Interviewer: The target is a putative pre-16S rRNA nuclease from unclassified Candidatus Aminicenantes.

Target sequence: MKSPPQKSHPNSSKPKRILGIDFGDKHIGLAISDPLGLTAQYLGKYTRGSTQEDLSYFQSLFVRFKIKEVVIGFPLSMNGQFNPRTEKTKEFARWLEKTFAKPVVLWDERLTTKQAQAILHEQKVDSRQRKKYEDGLAATLILANYLESKRRHEKDS

Starting binder: MKEEYKEALDDIAELLDYAAKNGGDPEEIRELKDIVAEANQPENFEKTLDVLPKFIEVFKKLGEPVFTFSAKLAYEFFKRLYEEYKKENQ

This is the structural model for those sequences.
Amino acid sequence: MKSPPQKSHPNSSKPKRILGIDFGDKHIGLAISDPLGLTAQYLGKYTRGSTQEDLSYFQSLFVRFKIKEVVIGFPLSMNGQFNPRTEKTKEFARWLEKTFAKPVVLWDERLTTKQAQAILHEQKVDSRQRKKYEDGLAATLILANYLESKRRHEKDS
Amino acid sequence: MKEEYKEALDDIAELLDYAAKNGGDPEEIRELKDIVAEANQPENFEKTLDVLPKFIEVFKKLGEPVFTFSAKLAYEFFKRLYEEYKKENQ
Repeated sequence: MKSPPQKSHPNSSKPKRILGIDFGDKHIGLAISDPLGLTAQYLGKYTRGSTQEDLSYFQSLFVRFKIKEVVIGFPLSMNGQFNPRTEKTKEFARWLEKTFAKPVVLWDERLTTKQAQAILHEQKVDSRQRKKYEDGLAATLILANYLESKRRHEKDS
Repeated sequence: MKEEYKEALDDIAELLDYAAKNGGDPEEIRELKDIVAEANQPENFEKTLDVLPKFIEVFKKLGEPVFTFSAKLAYEFFKRLYEEYKKENQ
């Protein structure tokens, strides 16, 4: 239950934030929640390295942001069936959960592309550049949608 | 003030630090960071909301649409925080 002790504020060391991930073979998109779980902020893209480099990178994120939970976009076909990228995403999720001892949630990302396109259209991004930015929005939208779902669930209780 | 408010303000300050490293106007960013640093005081919530559109504009000027979206989410976060604060003090 308790987080490992921190150097300066033990009462404030409790994990609070949710990390959002858009998993890819080469690049991982990242977003972080505020401590109240209301919004999502884009953190950027991480280019995967060796196992040791990946471990060091994520360890620094978990410490820096006091991450309590991870949500990862989960690629499904429209009928909900397995595809090869689904399995790689599951493997990465299991690695995170085992390594950092925090819950990892798989989130259906099928609507994220349309949402990203609408945002970029609203901001009048040139059509030739939109694909470039869609990947950067994916992690933020995965997390934002997950947080919205949690708020709706709390209202129903 | 709740500790979560300070941590959320630190998130916003880090977005402004990114802007400074990527060509944002350093004087404008310093001014915004100063206002954000005081925003954990309830008397400063309205002032903070008044300047947050400038926060969004910083990223628009940089041509950074993903960070512009994150800045808009941060603005909506502050609106919700202010509304929550008002409800608790009615």

All structures and outcomes here are computed, not measured.

How would you classify Pro65Glu, in the binder's fourth helix?

Designer: Affinity-reducing, by prediction. Pro65 rests against the target's Leu120, Val125 and Tyr133, and its backbone hydrogen-bonds to Gln123. The mutant has no reliable docking position, perhaps because a charge suits that greasy patch poorly.

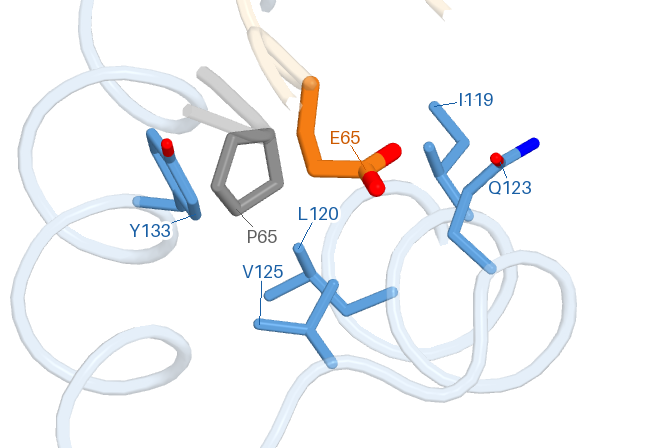
Pro65Glu near target Leu120, Gln123, Val125 and Tyr133, with the old side chain gray, the new orange and target residues blue. Each close-up shows one of several predicted models, with close polar atoms joined by dashes; the description keeps to bonds found in a majority of the models.

Interviewer: Is Arg80Lys, in the same helix, expected to bind worse?

Designer: No, about equally. Either side chain puts a positive charge near the target's Arg151, so any repulsion presumably remains.

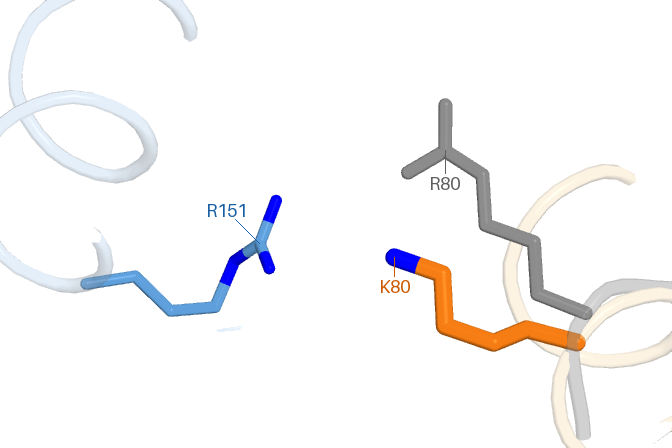
Arg80Lys beside target Arg151, with the old binder laid onto the new pose.

Interviewer: Is Glu14Trp, in the first helix, deleterious?

Designer: No, it is predicted to be neutral. A salt bridge to the target's Arg64 gives way to packing against its Leu43, apparently an even trade.

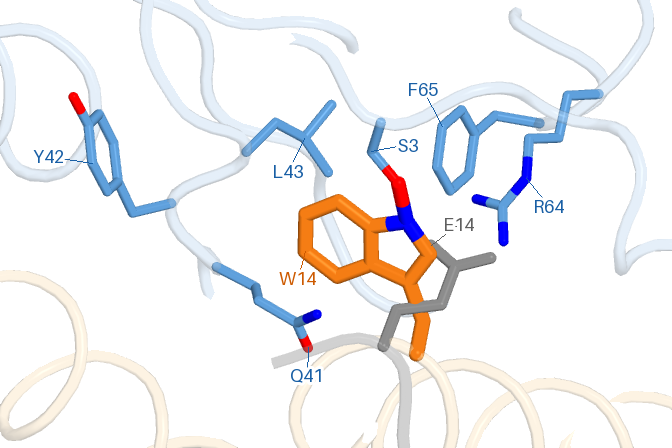
Glu14Trp near target Leu43 and Arg64.

Interviewer: Is Phe69Leu, in the fourth helix, predicted to be the better binder?

Designer: Yes, and it becomes the parent. Leucine touches the same target residues as phenylalanine: Ile119, Leu137, Thr140 and Leu141. The smaller side chain may fit these helices more comfortably, although the binder's Pro65 loses its hydrogen bond.

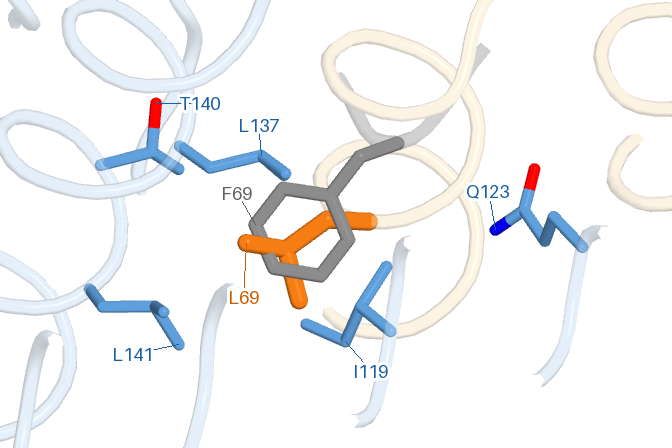
Phe69Leu among target Ile119, Leu137, Thr140 and Leu141.

Interviewer: Does Glu4Lys, early in the first helix, weaken the hold on the target?

Designer: Yes, the predicted hold is greatly reduced. Glu4 lies against the target's Pro35 and Leu36, whereas the mutant finds no convincing pose. Charge reversal may matter, but those contacts alone don't explain it.

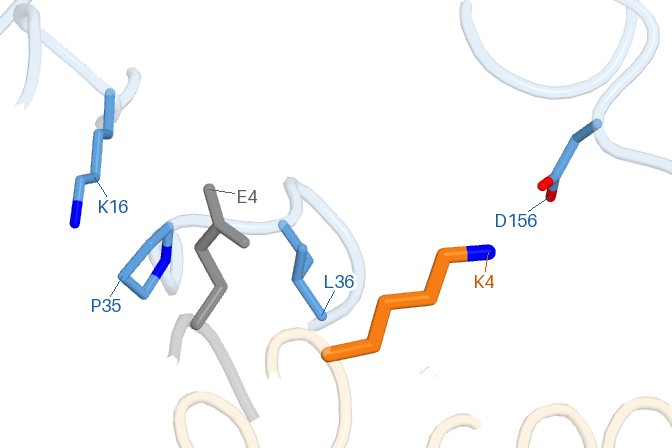
Glu4Lys near target Lys16, Pro35 and Leu36, with the mutant laid onto the parent's pose.

Interviewer: How would you classify Asp11Thr/Gln41Glu/Phe67His/Phe77Val?

Designer: Strongly affinity-enhancing in the prediction, so this is the new parent. In the first helix, position 11 exchanges a salt bridge with the target's Arg17 for a hydrogen bond to Thr39 and packing on Thr39 and Gln41. In the fourth, His67 keeps contact with the target's Tyr42, and Val77 with its Leu38 and Thr39. The binder's own residue 41, in a loop, makes no lasting contact either way. The pose shifts too, and no single substitution can take the credit.

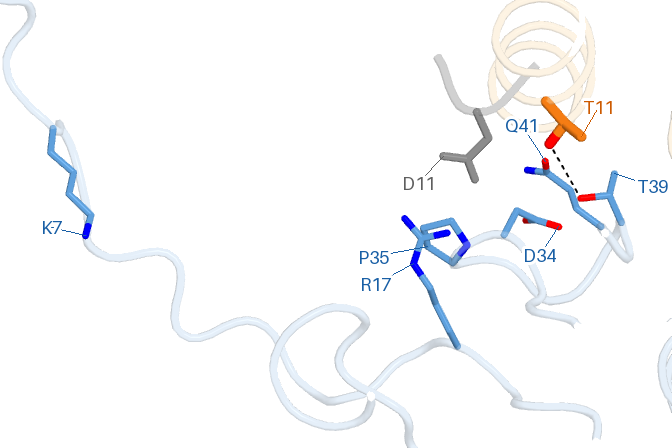
Asp11Thr near target Arg17, Thr39 and Gln41.

Interviewer: Is Glu4Phe/Leu15His/Thr68Lys/Ser70Phe going to bind worse?

Designer: Yes, far worse by prediction. In the parent's first helix, Glu4 touches the target's Leu38 and Leu15 grazes its Gln41. In the fourth, Thr68 meets the target's Gln123 and Ser70 hydrogen-bonds to its Tyr42 backbone. The mutant cannot be placed with confidence. Phenylalanine cannot make serine's side-chain bond, but any of the four could be responsible.

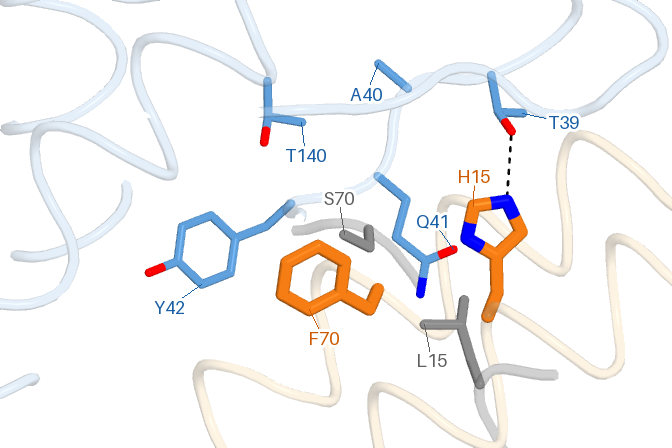
Ser70Phe and Leu15His near target Ala40, Gln41 and Tyr42.

Interviewer: Is Ala8Met, in the first helix, deleterious?

Designer: No, it is predicted to be advantageous and is carried forward. Alanine only brushes the target's Thr39, while methionine packs against both Leu38 and Thr39. That added nonpolar contact seems to outweigh the binder's Thr11 losing its hydrogen bond and packing with Thr39.

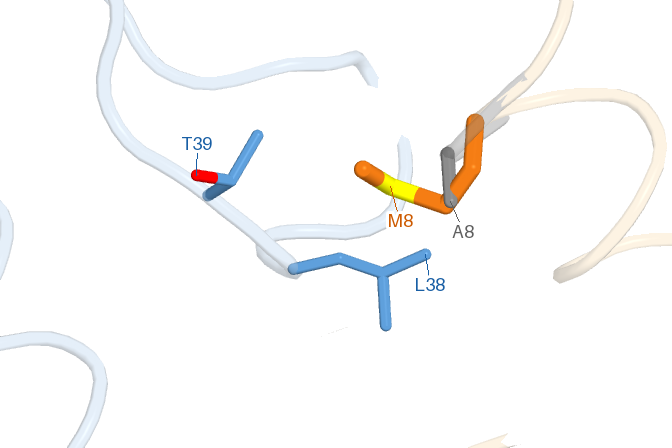
Ala8Met beside target Leu38 and Thr39.

Interviewer: Is Met8Lys predicted to be the better binder?

Designer: No, far worse, with no dependable pose. Lysine is similarly long, but brings a charge where methionine covers the target's Leu38 and Thr39. Nonpolar character probably matters here as well as reach.

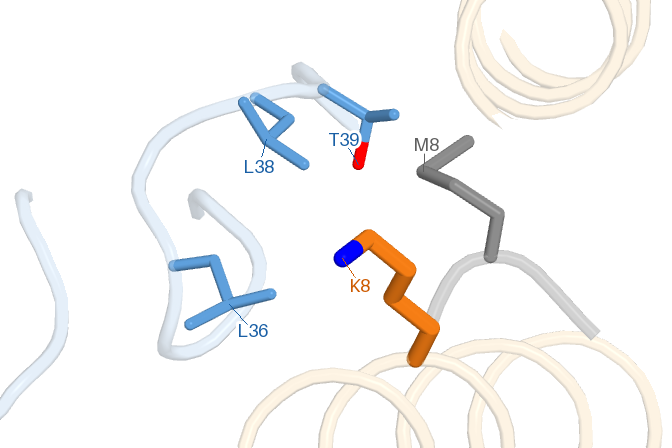
Met8Lys near target Leu36, Leu38 and Thr39.

Interviewer: Does Glu7Ala/Glu76Lys loosen the hold?

Designer: No, the modelled hold becomes firmer, making this the parent. Glu7, in the first helix, lies against the target's Asp34, Pro35, Leu36 and Leu38, its negative charge close to the aspartate's. Alanine keeps only Leu36, and the binder's Glu14 gains a salt bridge to the target's Arg17. Position 76, in the fourth helix, has no consistent contact before or after. Relieved repulsion is plausible, though neither substitution is tested alone.

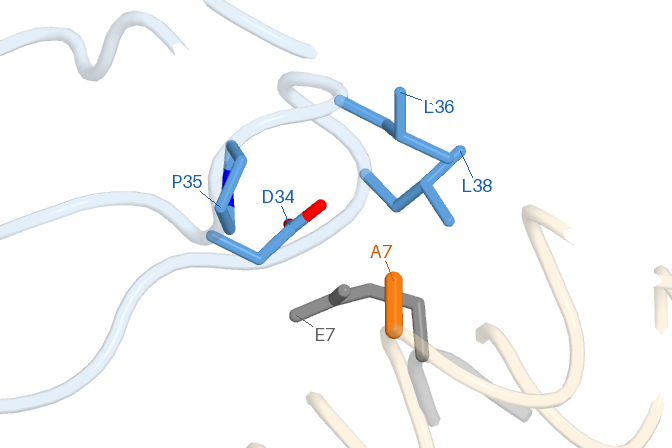
Glu7Ala beside target Asp34, Pro35, Leu36 and Leu38.

Interviewer: How would you classify Glu3Pro/Ala7Tyr/Pro65Asp/Leu69Ala?

Designer: Strongly affinity-reducing, as computed. Position 3, at the start of the first helix, still skims the target's Leu36, while Tyr7 meets Pro35 instead of Leu36. Asp65 keeps the target's Tyr133 but loses Val125, and Ala69 retains only Leu137 of leucine's partners. The pose moves. Thinner nonpolar packing may contribute, but the effects can't be separated.

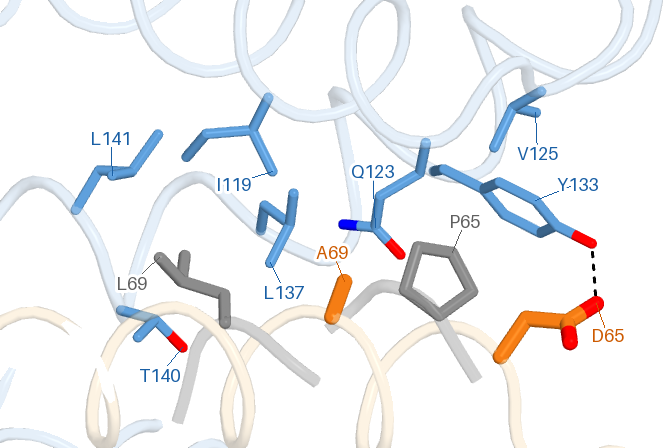
Leu69Ala and Pro65Asp near target Ile119, Val125, Tyr133 and Leu137.

Interviewer: Is Ser70Arg/Leu73Gln, both in the fourth helix, expected to bind worse?

Designer: Yes, worse. Arg70 still touches the target's Gln41 but lacks serine's hydrogen bond to the Tyr42 backbone. Gln73 keeps leucine's contact with the target's Ala144, adds Thr39 and Ala40, and bonds to the Ala40 backbone. Those gains apparently don't offset the losses, which include the binder's His67 leaving target Tyr42 and its Glu14 leaving target Arg17.

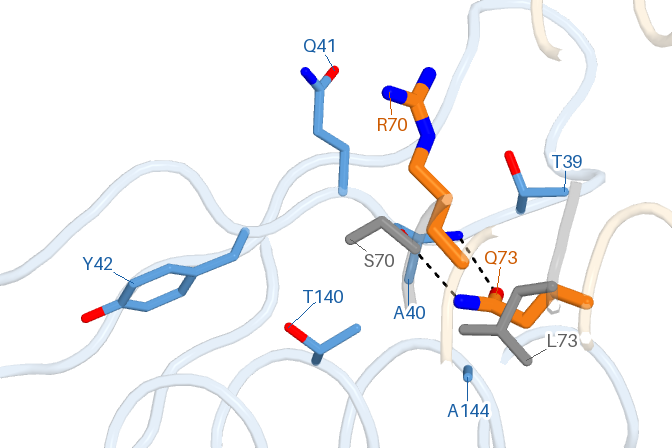
Leu73Gln and Ser70Arg near target Ala40, Gln41, Tyr42 and Ala144.

Interviewer: Is Leu69Gln deleterious?

Designer: No, it is predicted to be neutral, and leucine stays. Glutamine keeps the target's Ile119 and Leu137 but loses Thr140 and Leu141, while the binder's Pro65 picks up target Leu120. Moderate size may count for more here than being strictly nonpolar.

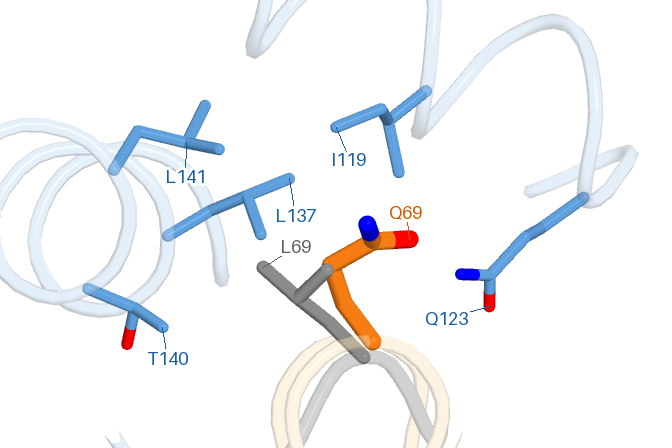
Leu69Gln among target Ile119, Leu137, Thr140 and Leu141.

Interviewer: Is Glu3Asp predicted to be the better binder?

Designer: No, comparable. Both acids only skim the target's Leu36, so shortening the side chain probably changes little.

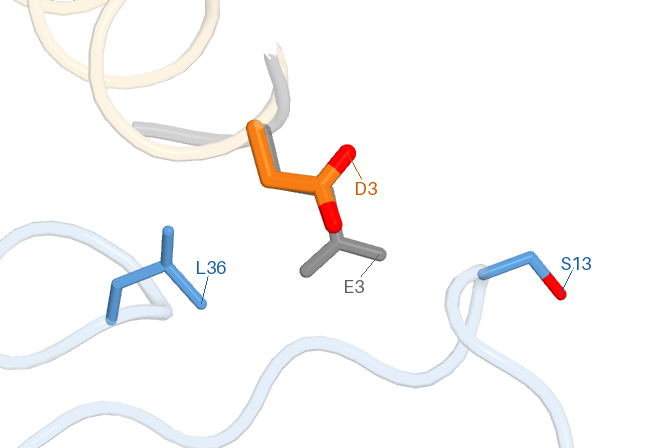
Glu3Asp near target Ser13 and Leu36.

Interviewer: Does Leu73Trp reduce the hold?

Designer: Yes, the predicted hold is much weaker. Tryptophan keeps the target's Ala144 and adds Thr39, but the binder's Ser70 and His67 lose their contacts with target Gln41 and Tyr42, including the backbone hydrogen bond. The bulky ring may push the helix off that strand.

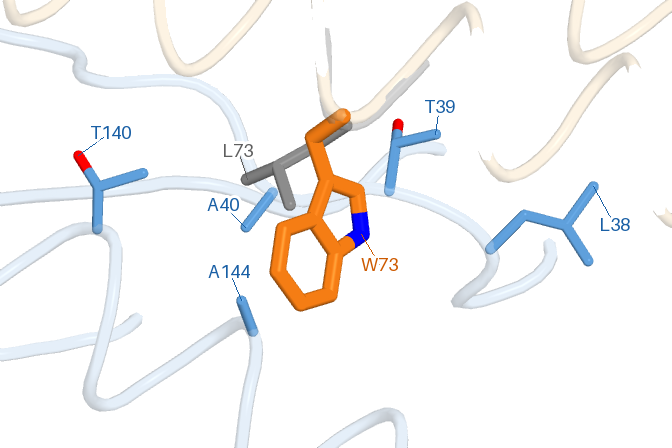
Leu73Trp near target Thr39, Ala40 and Ala144.

Interviewer: Which design comes out best overall?

Designer: The one carrying Glu7Ala/Ala8Met/Asp11Thr/Gln41Glu/Phe67His/Phe69Leu/Glu76Lys/Phe77Val. It is predicted to bind far better than the start, with a confidently modelled interface.

Final binder: MKEEYKAMLDTIAELLDYAAKNGGDPEEIRELKDIVAEANEPENFEKTLDVLPKFIEVFKKLGEPVHTLSAKLAYKVFKRLYEEYKKENQ

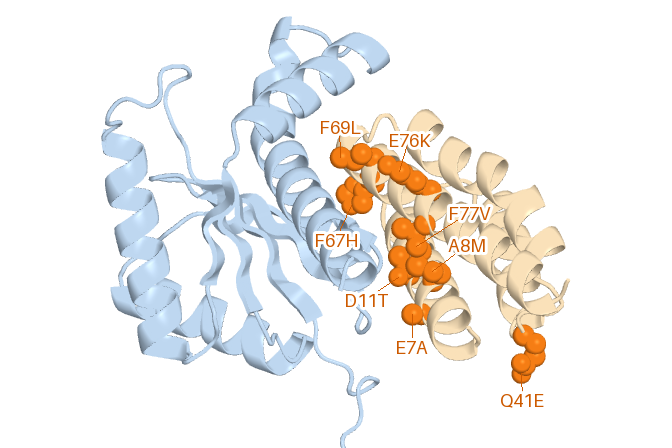
The final complex, with the target pale blue, the binder pale orange and side chains that differ from the start as orange spheres.

Interviewer: What does this target want from a binder?

Designer: The predictions favor compact, mostly nonpolar side chains along the binder's fourth helix: Pro65 against the target's Val125 and Tyr133, Val66 against Tyr42, Tyr133, Gly136 and Leu137, and Leu73 against Ala144. Position 69 suits a medium-sized residue facing the target's Ile119 and Leu137, leucine or glutamine. The binder's His67 and small, polar Ser70 meet the target's Tyr42, and both mutants replacing that serine fare worse, though alongside other substitutions.

Around the target's Leu36, Leu38 and Thr39, the predictions favor a long nonpolar side chain at binder position 8, accompanied by Glu4, Ala7 and Val77. The binder's Glu14 adds a salt bridge to the target's Arg17. They argue against lysine at binder positions 4 and 8, glutamate at 65, tryptophan at 73 and, less certainly, an acid at 7 beside the target's Asp34.